Designing a nanobody against an ESAT-6-like protein

The binder covers a largely helical surface of an ESAT-6-like protein from Thermomonosporaceae. This surface spans two helices and their connecting loop, mixing nonpolar side chains with charged and polar ones. The binder is a 121-residue nanobody. All structures and binding effects described here come from computer prediction, and none has been measured in a laboratory.

Target sequence: MSYSSMDFGAMQQAYATFQAKFTQMQSELDDLEKSVESKLAQWEDDAKNAYFDAKRQWEQSAQEIGRVLQQLGEVINFSSETGQSTVRTNVNLISG

Starting nanobody: DVQLQESGGGSVQAGGSLTLSCTASGLISSITMMGWYRQAPGKERELIATIFPFGITNYKDSVQGRFIITRDNTGDNTKSTVTLQMNRLKPEDTAVYYCNTRNLETGASTWGQGTRVTVSS

The predicted pose of the binder on its target:
Amino acid sequence: MSYSSMDFGAMQQAYATFQAKFTQMQSELDDLEKSVESKLAQWEDDAKNAYFDAKRQWEQSAQEIGRVLQQLGEVINFSSETGQSTVRTNVNLISG
Amino acid sequence: DVQLQESGGGSVQAGGSLTLSCTASGLISSITMMGWYRQAPGKERELIATIFPFGITNYKDSVQGRFIITRDNTGDNTKSTVTLQMNRLKPEDTAVYYCNTRNLETGASTWGQGTRVTVSS
């Protein structure tokens, strides 16, 4: 099964965009955590507990999203190499 | 400054449902925690439901599974609405319910005036 080079390029561009947005989100979360935790002594106990629970959930979600993005990148790279190899092989057979 | 307006309080029979609404007006940062506190007569005010950036929620054990907090997450800085759907209400849920926002970047916190909920047996 082969794909056009246009479809492959669109997939690569979409992946790069999602990866950049995820990296931006991680940076924003890191900044948020630093800001909150520098002022956490002023928070009541219930609010502190809610924050740390939310932080755990953020961290778990970020790890899962990162894992899914890594897997997607591997699939896209494999499909690109297989498609490019198929095109080169066909061109060489035709040319040769 | 952020200003908060709660609505939706009232009287209901045990087992009933109520929906509280909290509209925040003014500048609302995308990194704002919003939540509901309640204070029953003679008791300390307690945090019962919270919604954080990215839609992550937290509930006090006494309301988990009965109350649902949601936020209209538009991301703009004009208005934001947080809703507390309260199901299977019990007499011990009788309290004044307060909406609260906290800017996570600055620590600034704003309180609503409160809305009374009375649950009859």

Residues are numbered sequentially along each chain, without an antibody numbering scheme. At the start, the binder's CDR1 loop touches target L32, W43 and A47. CDR2 reaches target M25 and L29 and lies along the helix from A50 to W58. CDR3 meets target L32, S35, V36, K39 and W43, while the framework contacts target E44 and D46.

Every substitution is in the binder. Each step starts from the best design so far and is compared with it, and only improvements are carried forward.

Step 1. What happens with F54S in CDR2 and L104F in CDR3? Result: The predicted effect is strongly negative. Binder F54 originally rests on target M25 and L29, and binder L104 on target L32, V36 and W43. The variant has no reliable placement. Serine may surrender too much nonpolar contact, or phenylalanine may crowd its site.

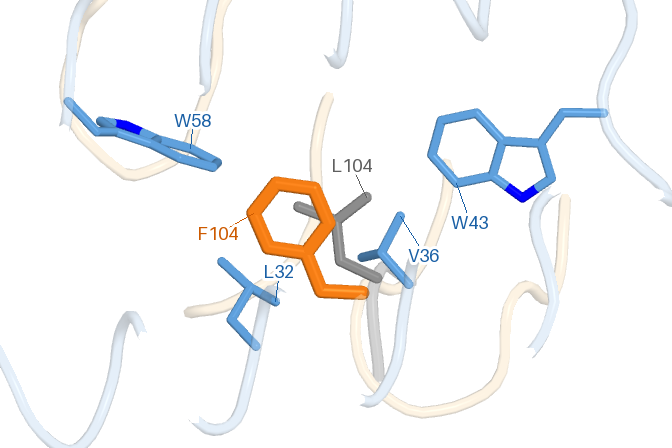
L104F near target L32, V36, W43 and W58, overlaid on the earlier pose, with the old side chain gray, the new one orange and target residues blue. Dashes in these pictures mark polar contacts in a single prediction; a bond that most other predictions lack is treated as absent in the text.

Step 2. How does the design fare with I28K in CDR1 and I56V in CDR2? Result: The pair is predicted to be advantageous and is kept. Neither residue at binder position 28 holds a steady target contact. The smaller V56 retains target A54 and Q57 but lets go of W58, and binder E105 loses a backbone hydrogen bond to target S35. These losses do not explain the gain.

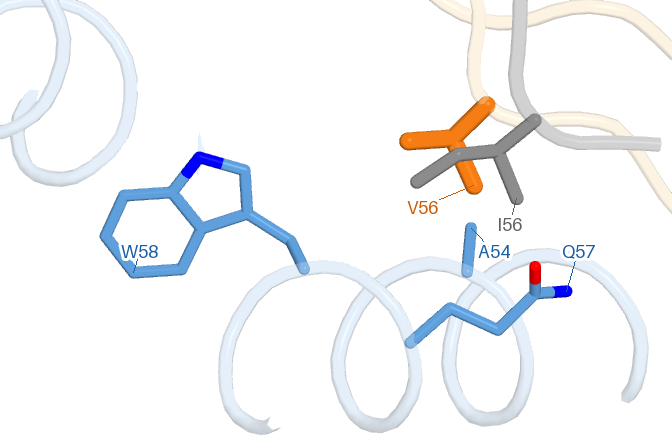
I56V beside target A54, Q57 and W58.

Step 3. What do I31P in CDR1 and V56L in CDR2 do? Result: Their predicted effect is negative. Proline keeps isoleucine's contact with target L32, while leucine retains target A54 and trades Q57 for W58. Binder M33 gains contact with target A47, but binder E105 loses its backbone hydrogen bond to target K39. A constrained CDR1 or a reshaped position 56 could be responsible.

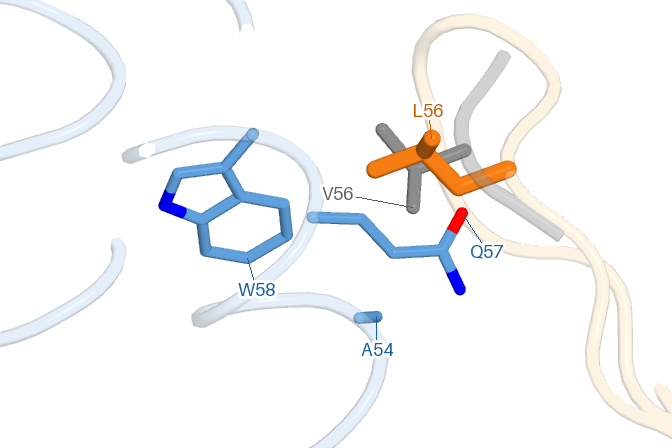
V56L beside target A54, Q57 and W58.

Step 4. What follows from V56L and T57N, neighbors in CDR2? Result: They are predicted to be severely damaging. Beforehand, binder V56 touches target A54 and Q57, and binder T57 makes a backbone hydrogen bond to Q57. Afterward, the model cannot dock the binder with confidence. Replacing two beta-branched residues may alter the backbone shape that supports this bond.

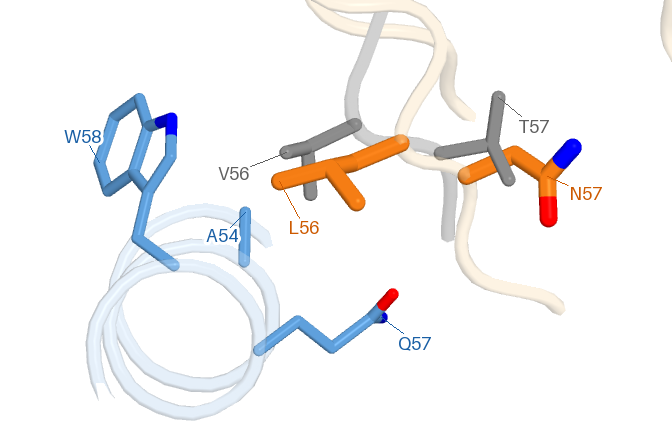
V56L and T57N near target A54, Q57 and W58.

Step 5. How do V56I in CDR2 and G107M in CDR3 compare? Result: The predicted effect is sharply negative. Binder V56 lies against target A54 and Q57, and binder G107 only grazes target K39. The variant's position is uncertain. Since the starting design accommodates I56, suspicion falls on methionine, which adds bulk where glycine allows the loop to bend freely.

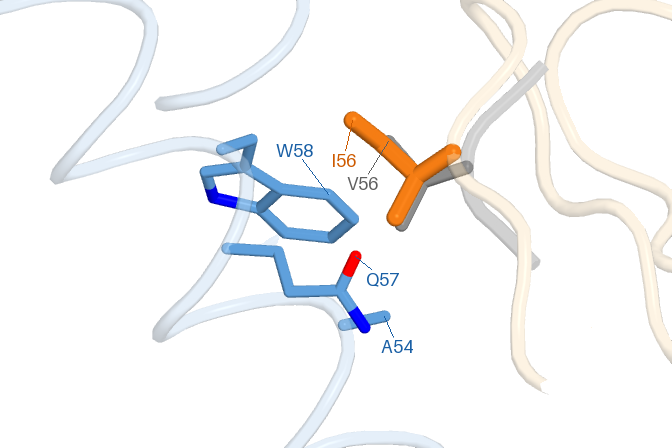
V56I near target A54, Q57 and W58.

Step 6. What comes of F52H and N58T in CDR2? Result: The combination is predicted to be highly damaging, and no dependable pose emerges. Binder F52 normally covers target A50, Y51 and A54, while binder N58 touches target A50 and D53 and hydrogen-bonds to the latter. Polar histidine may suit the alanine-rich patch poorly, though threonine could also contribute.

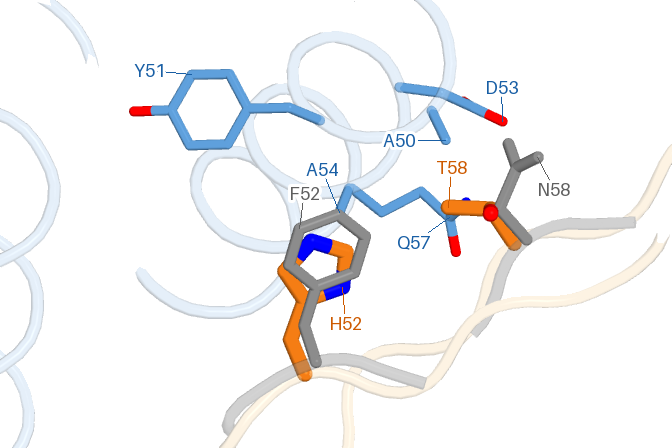
F52H and N58T near target A50, Y51, D53, A54 and Q57.

Step 7. What about S30H in CDR1 with N58V in CDR2? Result: The predicted effect is positive, and both are carried forward. Histidine, like serine, only brushes target L32. Valine gives up asparagine's hydrogen bond to target D53 but stays against A50 and D53 and adds A54. A compact nonpolar group plausibly suits these alanines, although its contribution is not isolated.

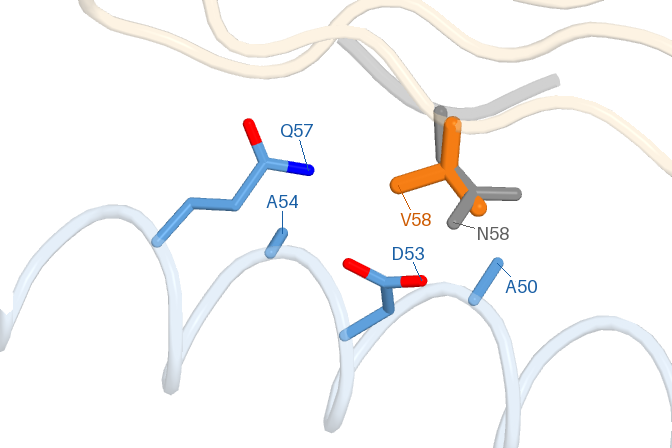
N58V beside target A50, D53, A54 and Q57.

Step 8. How does CDR2 respond to F54I and V58L? Result: These substitutions are predicted to be very damaging. Binder F54 starts on target M25 and L29, and binder V58 on target A50, D53 and A54. The variant cannot be placed reliably. Both positions remain nonpolar, so the trouble may be shape: isoleucine branches close to the backbone, and leucine extends beyond valine.

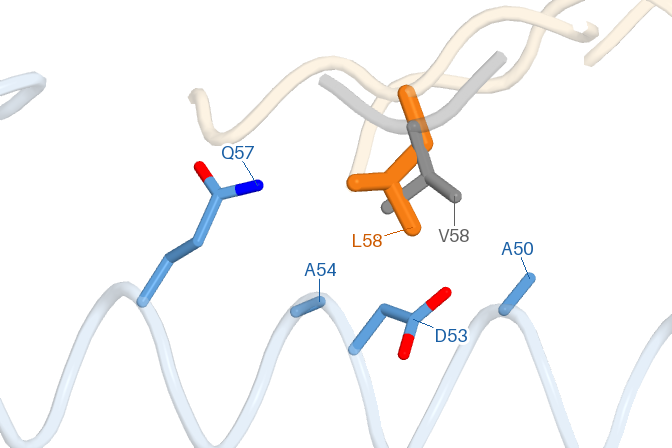
V58L near target A50, D53, A54 and Q57.

Step 9. What happens with F54L and V56I in CDR2? Result: The pair is predicted to be tolerated, with no real change, and is not kept. Leucine preserves the contacts with target M25 and L29. Isoleucine matches valine, which in the best design so far touches target A54, Q57 and W58. Target W58 loses its contact with binder F52 and its backbone hydrogen bond with binder P53, at little apparent cost.

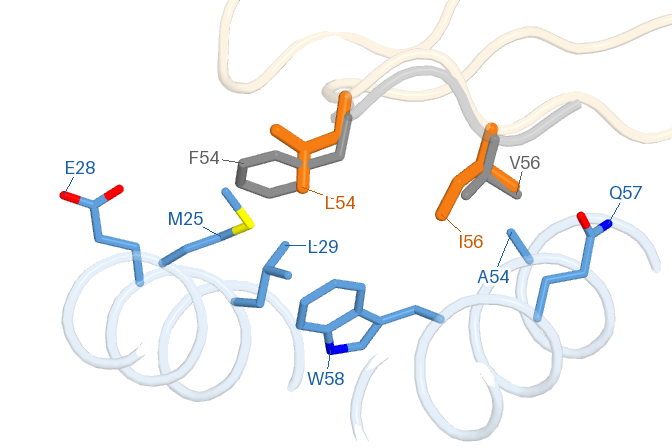
V56I and F54L beside target M25, E28, L29, A54, Q57 and W58.

Step 10. What is the effect of T32S in CDR1 and F54Y in CDR2? Result: It is predicted to be positive, and both stay. Binder position 32 has no lasting target contact either way. Tyrosine keeps the ring against target M25 and L29 and adds a hydrogen bond to target E28. Its hydroxyl suits a carboxylate bordering a nonpolar patch, a likely reason for the gain, though serine may help indirectly.

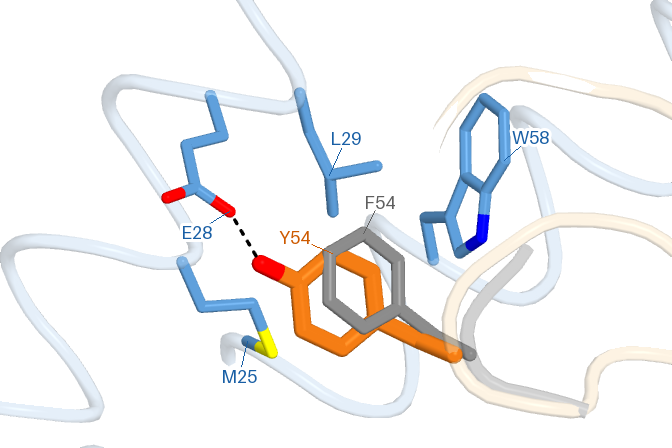
F54Y beside target M25, E28, L29 and W58.

Step 11. How do M33S in CDR1 and V56L in CDR2 fare? Result: The predicted effect is strongly negative. Methionine reaches target W43, whereas serine makes no steady contact. Leucine keeps target Q57 and W58 but loses A54, and binder P53 leaves target L32. Removing nonpolar cover from W43 probably costs something, but V56L also appears in the setbacks of steps 3 and 4.

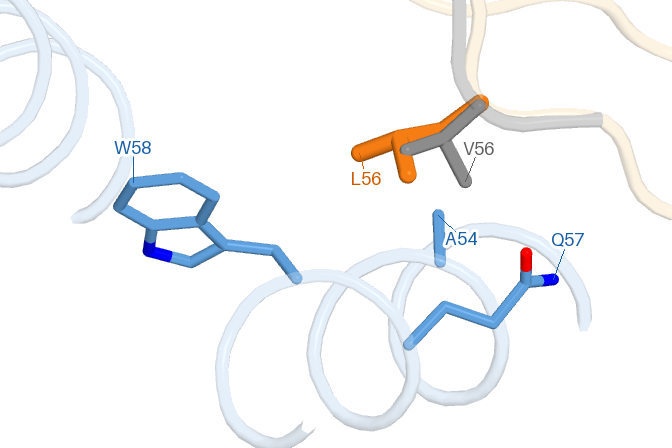
V56L beside target A54, Q57 and W58.

Step 12. What follows from Y54F in CDR2 and R102N in CDR3? Result: They are predicted to be severely damaging, leaving the pose unresolved. Binder Y54 ordinarily touches target M25 and L29 and bonds to E28, while binder R102 lies against target W43. Earlier designs dock with F54, which points toward R102N. Asparagine lacks the reach and positive charge that let arginine pair with an aromatic ring.

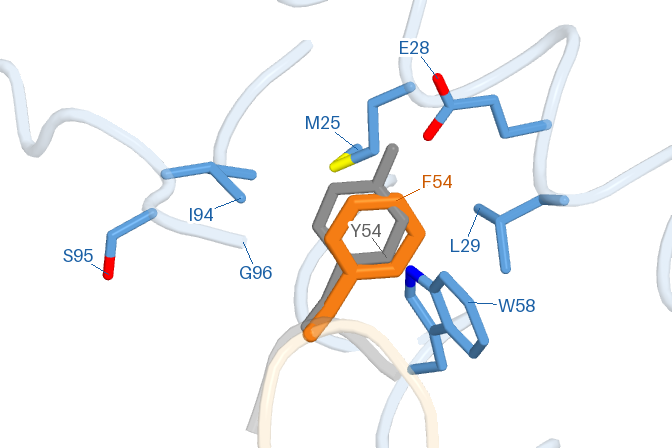
Y54F near target M25, E28, L29 and W58.

Step 13. What do Y54M in CDR2 and L104E in CDR3 do? Result: Their predicted effect is heavily negative. The binder adopts a different pose. Position 54 leaves target M25, E28 and L29 for F22, T23 and L69. Position 104 leaves target L32, V36 and W43 and merely skims T17 and A20. Burying a charge in the original nonpolar site would be costly, which may drive the move.

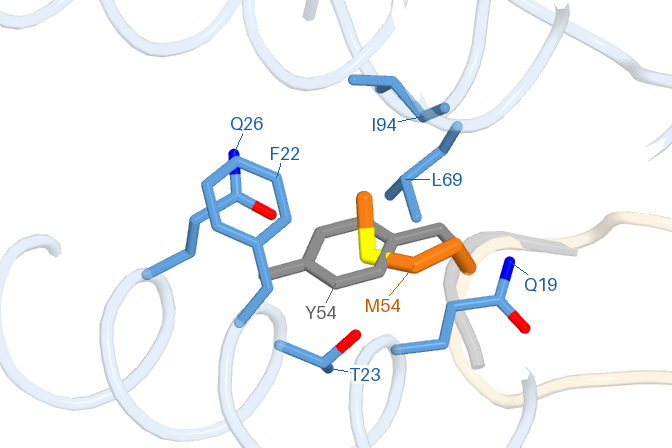
Y54M near target F22, T23 and L69, with the old binder overlaid on the new pose.

Step 14. How about I31V in CDR1 with N103D in CDR3? Result: Both together are predicted to be tolerated, performing about as before, and neither is retained. Valine keeps isoleucine's contact with target L32. Binder position 103 has no stable target contact as either residue, which may explain why a negative charge is acceptable there.

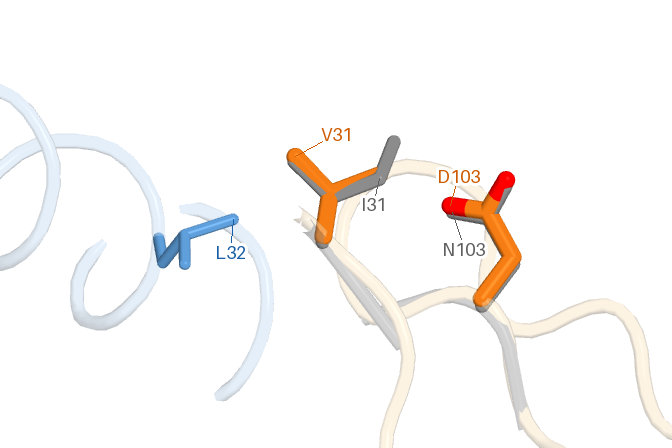
I31V and N103D, shown with target L32.

Step 15. What happens with Y54F in CDR2 and R102K in CDR3? Result: The predicted effect is negative. Phenylalanine keeps target L29 but loses M25 and the bond to E28, and binder L104 slips off target L32. Lysine still rests on target W43. The setback is smaller than in step 12, where only position 102 differs, suggesting that a long, positive side chain serves better there than asparagine.

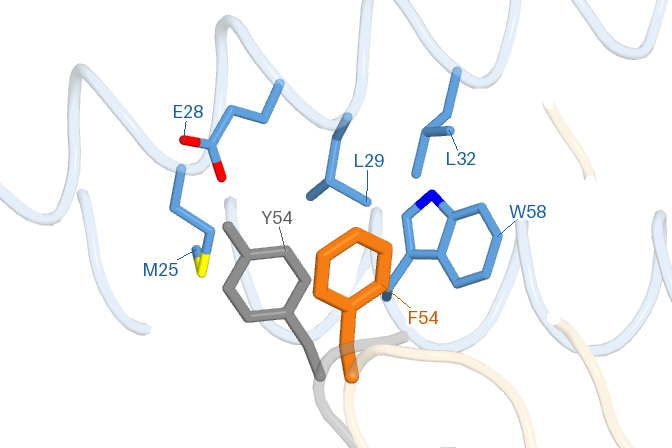
Y54F beside target M25, E28, L29, L32 and W58.

Step 16. What comes of F52V and P53S in CDR2? Result: The pair is predicted to be highly damaging. Binder F52 spans target A50, Y51, A54 and W58, while binder P53 touches target L32 and makes a backbone hydrogen bond to W58. The variant has no trustworthy pose. Valine offers less surface than the ring, and serine may loosen a loop that proline holds in shape.

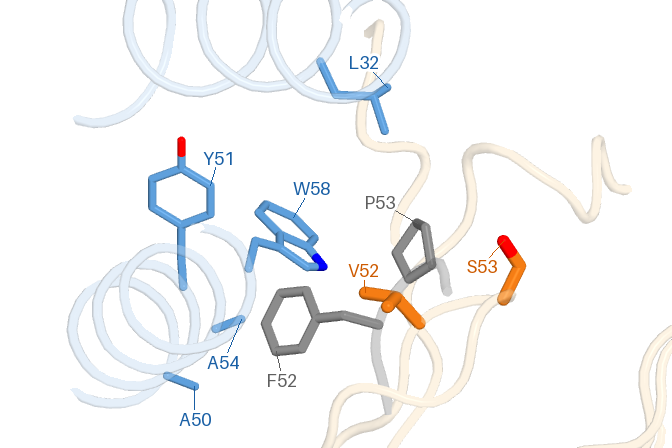
F52V and P53S near target L32, A50, Y51, A54 and W58, overlaid on the earlier pose.

Step 17. How does the design respond to T50I and Y54F in CDR2? Result: The predicted effect is sharply negative. Binder position 50 has only marginal contact with target A50 before and after. Phenylalanine keeps target L29 but exchanges M25 and the E28 bond for L32 and W58, while binder P53 loses target L32. Isoleucine may disturb the loop, but the contacts do not fully explain so large a drop.

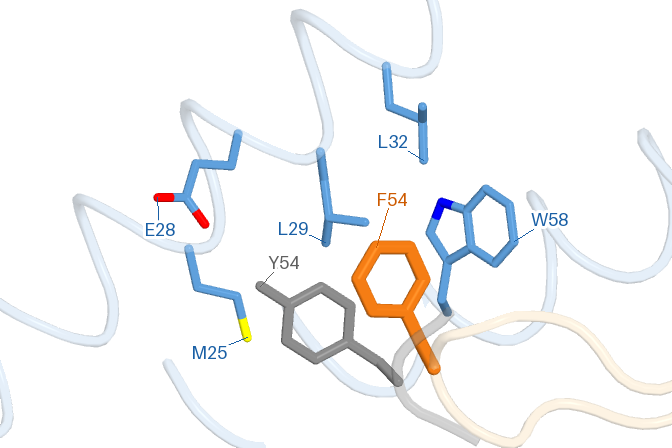
Y54F beside target M25, E28, L29, L32 and W58.

Step 18. What is the effect of Y54F and V56T in CDR2? Result: It is predicted to be damaging. Phenylalanine stays on target M25 and L29 but cannot hydrogen-bond to E28. Threonine preserves valine's contacts with target A54, Q57 and W58, while bringing a hydroxyl into mostly nonpolar surroundings. Either change in polarity could account for the decline.

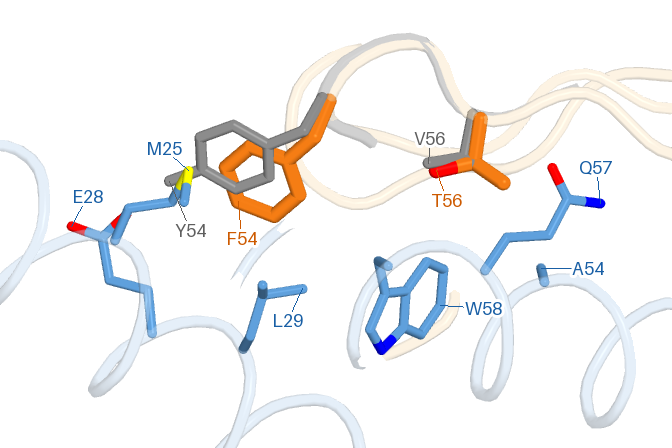
Y54F and V56T beside target M25, E28, L29, A54, Q57 and W58.

The best design overall comes from step 10 and carries I28K, S30H, T32S, F54Y, I56V and N58V. It is predicted to be far better than the start, and its interface is modelled with confidence.

Final nanobody: DVQLQESGGGSVQAGGSLTLSCTASGLKSHISMMGWYRQAPGKERELIATIFPYGVTVYKDSVQGRFIITRDNTGDNTKSTVTLQMNRLKPEDTAVYYCNTRNLETGASTWGQGTRVTVSS

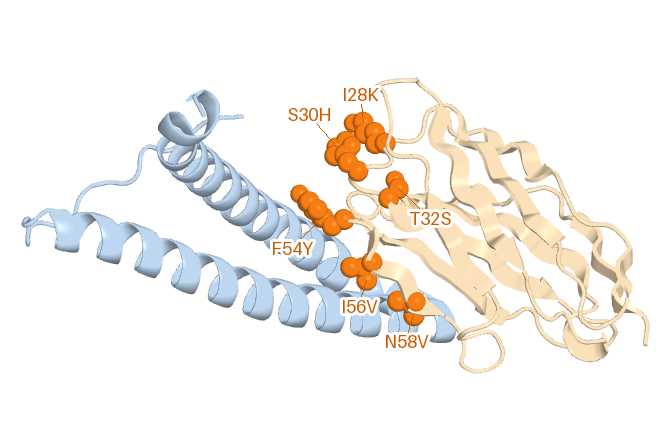
The whole final complex, with the target pale blue, the binder pale orange and side chains that differ from the start as orange spheres.

What does this target want from a binder? Because substitutions come in pairs, preferences at single positions remain inferences. In CDR2, the predictions favor F52 over target A50, Y51, A54 and W58, with P53 against target L32. They favor tyrosine at binder position 54, covering target M25 and L29 while bonding to E28. Every return to phenylalanine fares worse, though always alongside another substitution. Compact nonpolar residues suit the target helix around A54: valine or isoleucine at binder position 56, and valine at 58.

Around target W43, the predictions favor long side chains at binder M33 and R102, and a nonpolar L104 that also reaches target L32 and V36. Isoleucine or valine at binder position 31 covers target L32. The favored design also retains hydrogen bonds from binder Y37 to target E44, and backbone bonds linking binder L47, P53, T57 and E105 to target D46, W58, Q57 and K39, respectively.

The predictions argue against small or polar replacements at binder positions 33 and 52, a short side chain at 102, and charge or an aromatic ring at 104. They also discourage leucine at 56 or 58 and added bulk at 50 or 107. They favor close nonpolar packing, with hydrogen bonds to the polar target residues around its edge.